Side-chain replacements in a minibinder against a Myroides HEAT repeat

The target was a HEAT repeat from Myroides, possibly one domain of a larger protein.

Target sequence: MSVHAILNNKASKAKEKTQHLSDGLLDNTLYLSDFIAEIQLVKDPAKATCIEALAHVAEKNPQLITEEALVLLIDCLLSKTARVKWESARAIGYTISSYPNQVDYALQQLIANINDEGTVVRWSIAFALGEILKMNTPSTISLVSLFQQQIEREEKKSIQKIYQQALKQVESSF

Starting binder sequence: MLTSEEIKEILREAVSAFIAEGDATADSIFDVIDSVFFSIGGDSNPNFRTIHWSVFEEFKDQVDDDDDDDD

A model of the two together, with the target as the first chain:
């Protein structure tokens, strides 16, 4: 069954579609190139489902996510749809360390969303930014002051803790 | 110290009760998880991020109907 057919199966719920899509990538019965093509053609609910499946795959086996797919995920942070943004940010967080050439582009789009009104979006942005800081490169050291600022600004304890733990790991913040 | 599964069960019960009251959103479900998680000291568990997110993932779709605008 194709990516398109799975998304358009009216007999299944979003969670079932996500599971089918992620399993297909993990077991090599679906191709990442078909996900990339489908994401560019579908409405935001179906797009979010595809991206969620990519996030699940990235968590289990980030090597299955190509640099092309990562660039597409970063592009998806331009969406106005919260679910598209938070699933994209999670997938970016799992994959960005594999593609350091994309760090500057990822930072641009993640920082643009750093104060999103949605709590889940802010959590996912913090997660992805934390993974970039943990790369601990000269280009990421400048993020320390941004993280300190976000800890003071952020009202949600889980989001504060993501920033705090990333800072603690690089030891440059204390 | 609570185990990861003990924390999840407490969170599941709280979130289920919250959703049953109506008008839940993805953000409000996340807020309930955040509040309860820290009130029971769940953040001392080294897997707190995974636990927190996994409970959110279990419930986030109960307030979103992806098929309501299928044309």
């Amino acid at each position: 069954m194709s990516v398109h057919a799975i998304l358009n199966n009216k007999a299944s719920k979003a969670k079932e579609k996500t599971q089918h899509l992620s399993d297909g990538l993990l077991d090599n019965t679906l191709y990442l190139s078909d996900f990339i093509a489908e994401i560019q053609l579908v409405k935001d609910p179906a797009k979010a489902t595809c991206i969620e499946a990519l996030a699940h795959v990235a968590e289990k086996n980030p090597q299955l996510i190509t640099e092309e797919a990562l660039v597409l995920l970063i592009d998806c942070l331009l969406s106005k749809t919260a679910r598209v943004k938070w699933e994209s940010a999670r997938a970016i967080g799992y994959t960005i360390s594999s593609y350091p050439n994309q760090v500057d582009y990822a930072l641009q789009q993640l920082i643009a969303n750093i104060n999103d009104e949605g709590t889940v979006v802010r959590w996912s942005i913090a997660f992805a930014l934390g993974e970039i800081l943990k790369m601990n490169t000269p280009s990421t050291i400048s993020l320390v002051s941004l993280f300190q600022q976000q800890i003071e600004r952020e009202e949600k304890k889980s989001i504060q803790k993501i920033y705090q733990q990333a800072l603690k790991q690089v030891e440059s913040s204390f | 110290m609570l185990t990861s599964e003990e924390i999840k069960e407490i969170l599941r019960e709280a979130v289920s009760a919250f959703i049953a009251e109506g008008d839940a959103t993805a953000d409000s479900i996340f807020d309930v998880i955040d509040s309860v998680f820290f009130s029971i000291g769940g953040d001392s568990n080294p897997n707190f991020r995974t636990i927190h997110w996994s409970v959110f993932e279990e419930f986030k779709d109960q307030v979103d109907d992806d098929d309501d605008d299928d044309d």

All structures and effects on binding described here were predicted by computer, and none was measured in a laboratory.

Replacing D with V at binder position 61 was predicted to be detrimental to binding. In the third helix, D61 had sat near the like-charged target E52, whereas valine rested against target K15. Binder F56 also lost contact with target W86, which may have outweighed any relief from repulsion. The starting design remained the baseline.

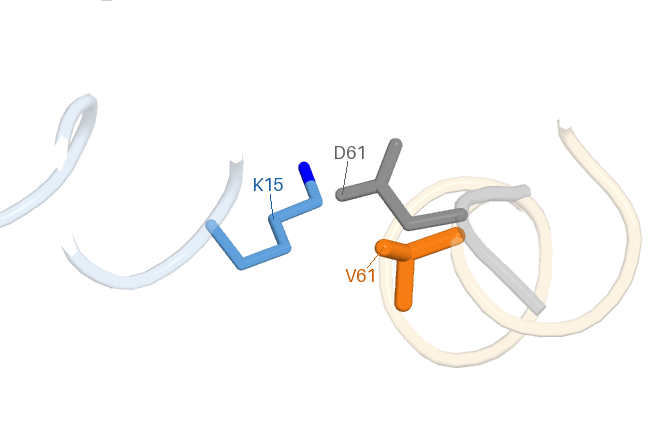
D to V at position 61 beside target K15, with the old side chain gray, the new one orange and the target blue. Dashes in these pictures mark polar contacts in a single prediction; the text follows the consensus of the predictions, so the two can differ.

Computed against the baseline, F to N at position 48 came out negative for binding. The ring, in the third helix, had lain against target K161 and Q165, while asparagine found no lasting partner. Binder D43 and R49 lost contacts too, suggesting that the ring helped seat its neighbors.

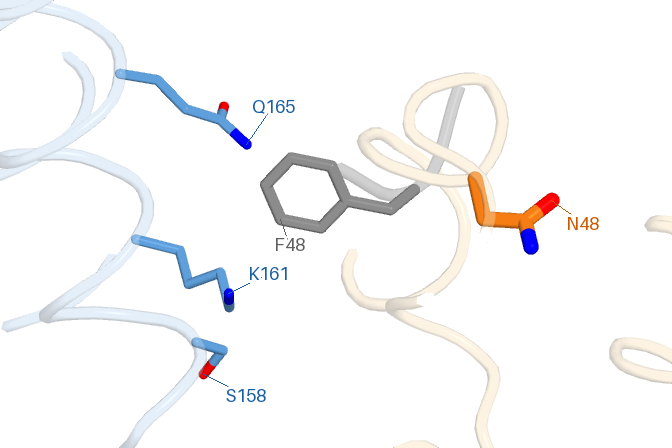
F to N at position 48, with target S158, K161 and Q165.

Predicted affinity after D to Y at position 43 and D to S at position 70 was greatly reduced. These loop aspartates had formed salt bridges with target K161 and K10, respectively, which neutral side chains cannot do. The variant could not be placed reliably on the target, and either replacement could have been responsible.

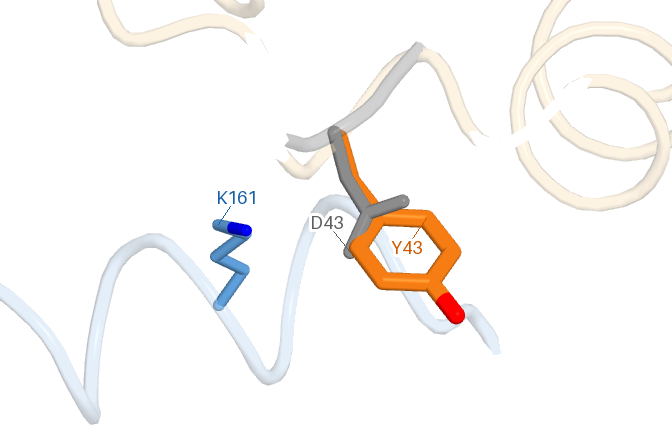
D to Y at position 43, overlaid on the baseline pose beside target K161.

With F to M at position 30 and D to Y at position 61, the binder was predicted to perform better than the baseline. In the second helix, methionine kept the ring's contacts with target T119, V120 and W123. Tyrosine lay against target K15 and E52 and turned a like-charge encounter with E52 into a hydrogen bond. Binder D31 also gained a hydrogen bond to target T119. The tyrosine offered a plausible explanation, but neither replacement was tested alone. Both entered the baseline.

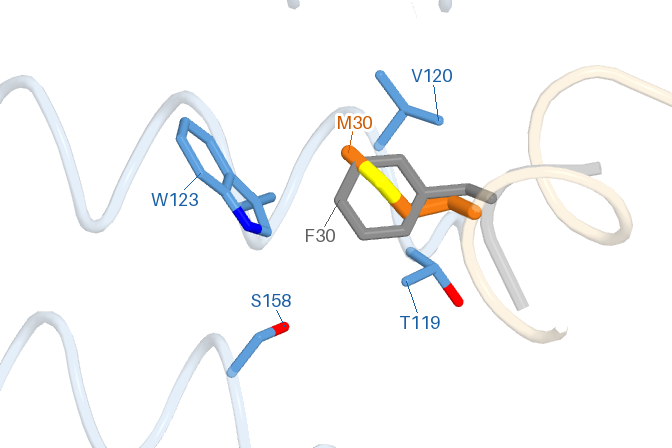
F to M at position 30, with target T119, V120 and W123.

The modelled consequence of F to D at position 56 was greatly weakened binding. This third-helix ring had covered target W86 and V120, and without it no dependable complex emerged. A short, charged side chain probably suited that hydrophobic patch poorly.

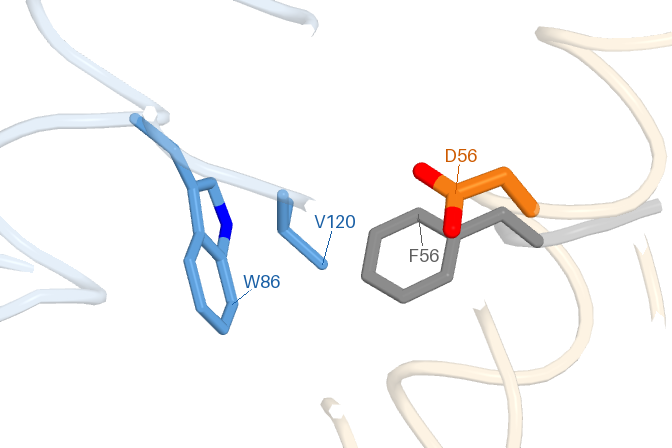
F to D at position 56, overlaid on the baseline pose with target W86 and V120.

M to R at position 30 with Y to R at position 61 was a large predicted impairment. The binder's placement became uncertain, leaving no new contacts to interpret. One arginine would have brought charge against hydrophobic target V120 and W123, and the other would have approached target K15, so either could have hurt.

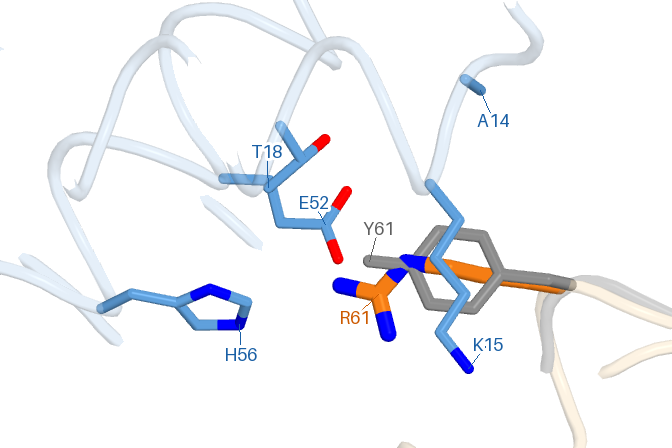
Y to R at position 61, overlaid on the baseline pose with target A14, K15 and E52.

Together, D to V at position 27 and Y to H at position 61 were predicted to be highly detrimental. In the second helix, binder D27 had hydrogen-bonded to the backbone of target T119 and V120, which valine only grazed. Histidine retained the hydrogen bond to target E52, making the lost aspartate the likelier cause, though it was not isolated.

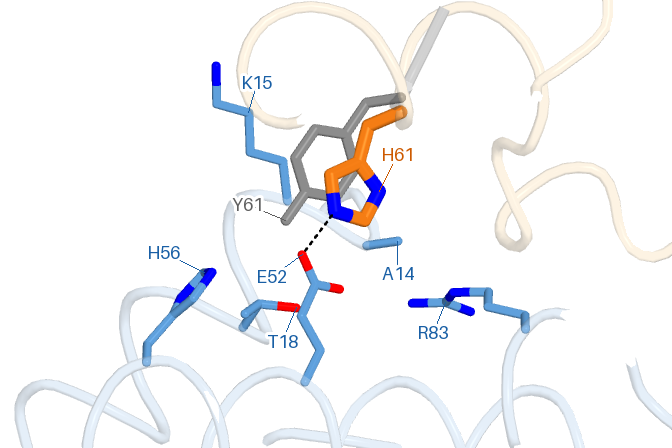
Y to H at position 61, with target A14, K15 and E52.

Computed against the baseline, R to Q at position 49 came out positive for binding. The third-helix arginine had touched target W123, F127 and I162, but sat near the positive K134. Glutamine kept the W123 and I162 contacts and hydrogen-bonded to target Q165, while binder W53 gained contact with target W86. The new bond and reduced repulsion may both have helped. Q49 joined the baseline.

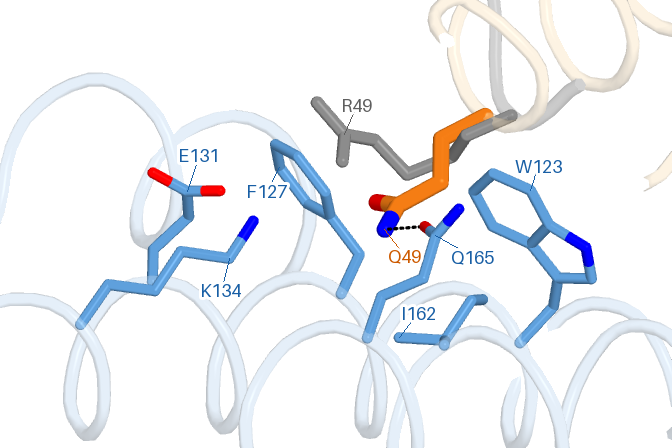
R to Q at position 49, with target W123, K134, I162 and Q165.

Expected affinity after Q to K at position 49 and H to F at position 52 was essentially unchanged. Lysine restored the positive charge near target K134, but kept the bond to Q165 and reached F127, so charge alone seemed not to govern this position. Phenylalanine preserved histidine's packing against target W123 and S158 without its hydrogen bonds. Opposing effects may have cancelled, and neither replacement was kept.

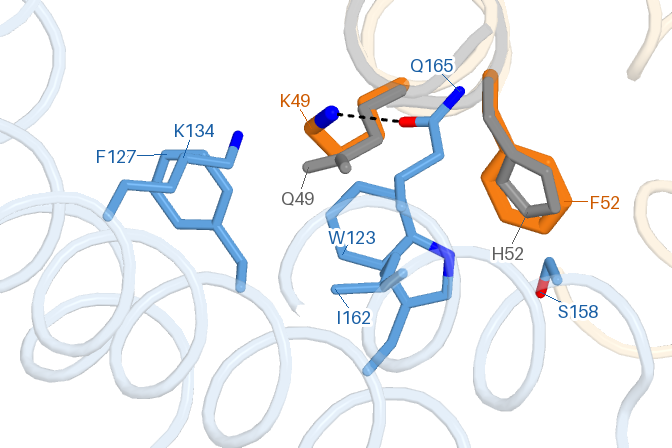
Q to K at position 49 and H to F at position 52, with target W123, K134, S158 and Q165.

The variant with F to Y at position 38 and Q to P at position 62 was predicted to perform worse than the baseline. In the second helix, F38 had spanned target K157, S158 and K161. Tyrosine reached only K157, and binder D43 lost its salt bridge to K161. Position 62 had no lasting target contact in either form, though proline may have disturbed the third helix.

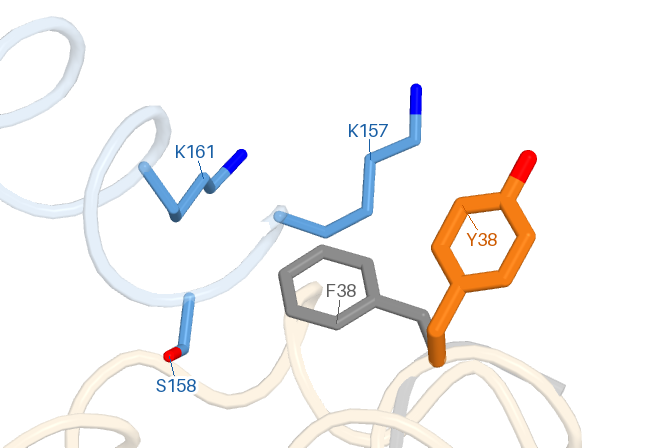
F to Y at position 38, with target K157, S158 and K161.

The computed consequence of F to Q at position 38 and Q to Y at position 49 was weakened binding. Glutamine at 38 touched only target K157. Tyrosine lay against target W123, F127 and I162 and hydrogen-bonded to R90 instead of Q165. Binder M30 lost contact with target V120, and binder H52 its bond to target S158, suggesting a looser fit nearby.

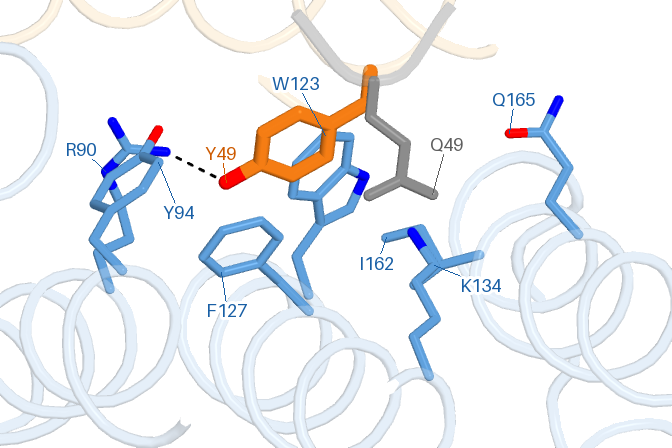
Q to Y at position 49, with target R90, W123, F127 and I162.

Y to F at position 61 with D to E at position 71 was a predicted impairment. Phenylalanine still met target A14, K15 and E52, but lacked the hydroxyl that bonded to E52. The binder's terminal D71 had only brushed target K10 and K43, and glutamate made no stable contact. The missing hydroxyl therefore seemed the likelier cause.

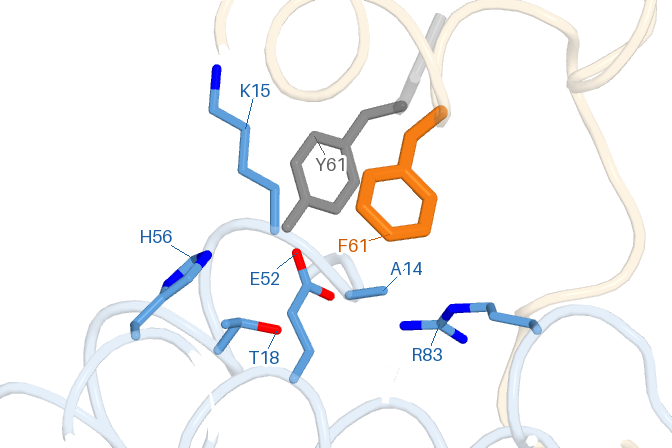
Y to F at position 61, with target A14, K15 and E52.

For binding, W to N at position 53 with Y to W at position 61 was modelled as severely detrimental. From the third helix, binder W53 had nestled among target W86, R90, V120 and W123, a surface asparagine was probably too small to cover. No trustworthy arrangement emerged, and the bulkier ring at 61 may also have contributed.

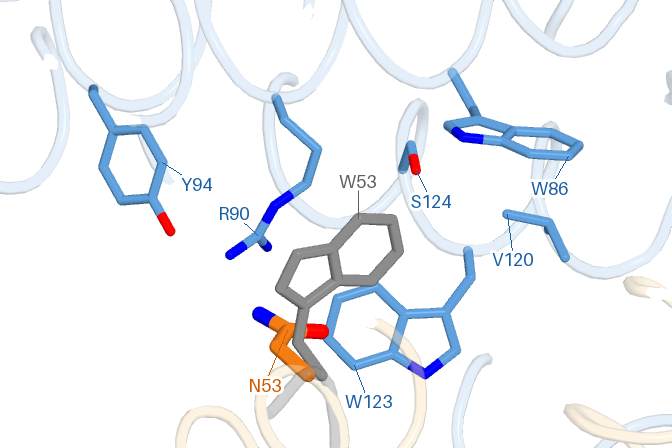
W to N at position 53, overlaid on the baseline pose with target W86, R90, V120 and W123.

Computed against the baseline, F to E at position 38 with Y to R at position 61 was negative for binding. Glutamate formed a salt bridge with target K157 but gave up S158 and K161, while arginine held none of tyrosine's contacts. The new charge pair apparently could not repay the lost packing.

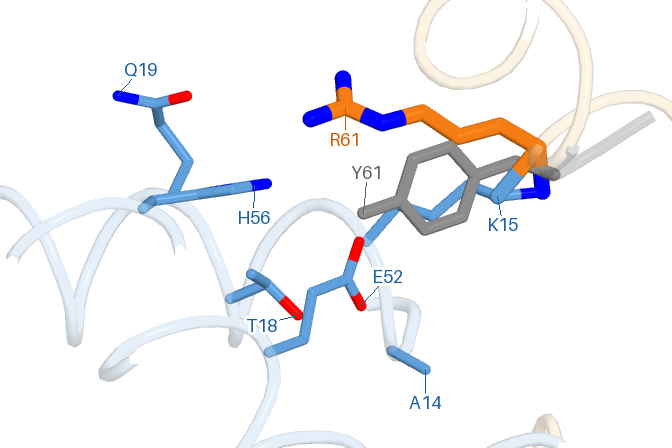
Y to R at position 61, with target A14, K15 and E52.

Predicted affinity after Q to I at position 49 and D to A at position 66 was about the same. Isoleucine lay against target W123, F127 and I162, perhaps making up in hydrophobic contact for the lost bond to Q165. In the binder's tail, D66 had rested against target K13, whereas alanine only skimmed the surface. The baseline stayed as it was.

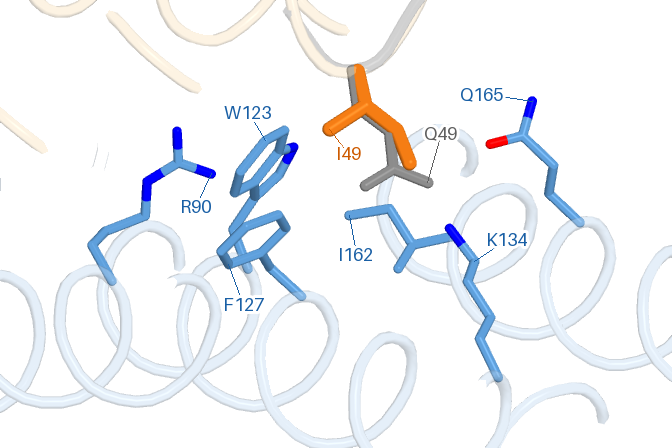
Q to I at position 49, with target W123, F127, I162 and Q165.

With D to P at position 31 and Y to F at position 61, the binder was predicted to perform far worse than the baseline. Binder D31 had offered a hydrogen bond to target T119 and a salt bridge to K156. Proline could supply neither and may have distorted the second helix, while phenylalanine again removed the hydroxyl facing target E52. The modelled complex was too uncertain to separate these effects.

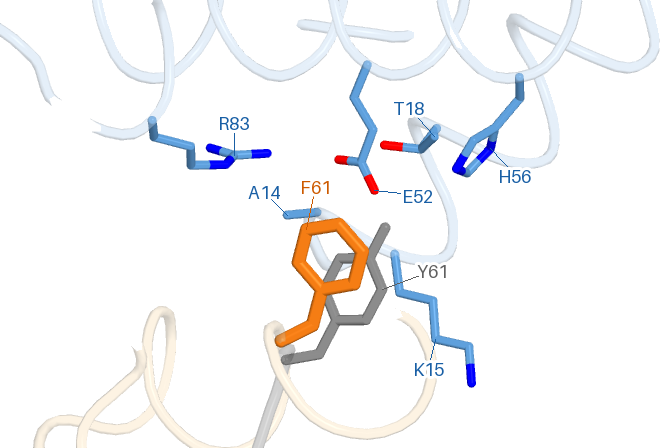
Y to F at position 61, overlaid on the baseline pose with target A14, K15 and E52.

The best design carried F to M at position 30, R to Q at position 49 and D to Y at position 61. It was predicted to bind far better than the starting design, and its interface was modelled with confidence.

Final binder sequence: MLTSEEIKEILREAVSAFIAEGDATADSIMDVIDSVFFSIGGDSNPNFQTIHWSVFEEFKYQVDDDDDDDD

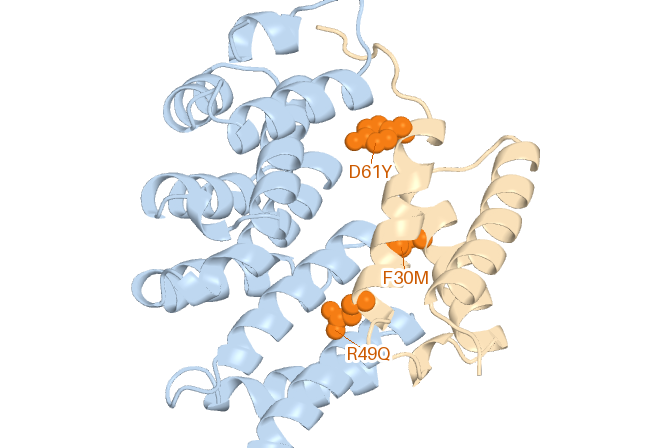
The final complex, with the target pale blue, the binder pale orange and side chains that differ from the start as orange spheres.

Overall, the predictions favored an interface carried by the binder's second and third helices, although paired replacements left many individual roles inferred. They favored large hydrophobic side chains (M30, W53 and F56) over the target patch formed by W86, V120 and W123, and phenylalanines at binder positions 38 and 48 along target S158 and K161. Around these, they favored binder D27 against the backbone of target T119 and V120, and binder D31 and D43 opposite target K156 and K161. Binder position 61 did best with tyrosine, which combined packing with a hydrogen bond to target E52. Position 49 preferred glutamine to arginine, though lysine and isoleucine appeared tolerable in paired variants. The predictions argued against putting charge on the hydrophobic patch, trading interface rings for small polar side chains, removing the anchoring aspartates or placing proline in the helices.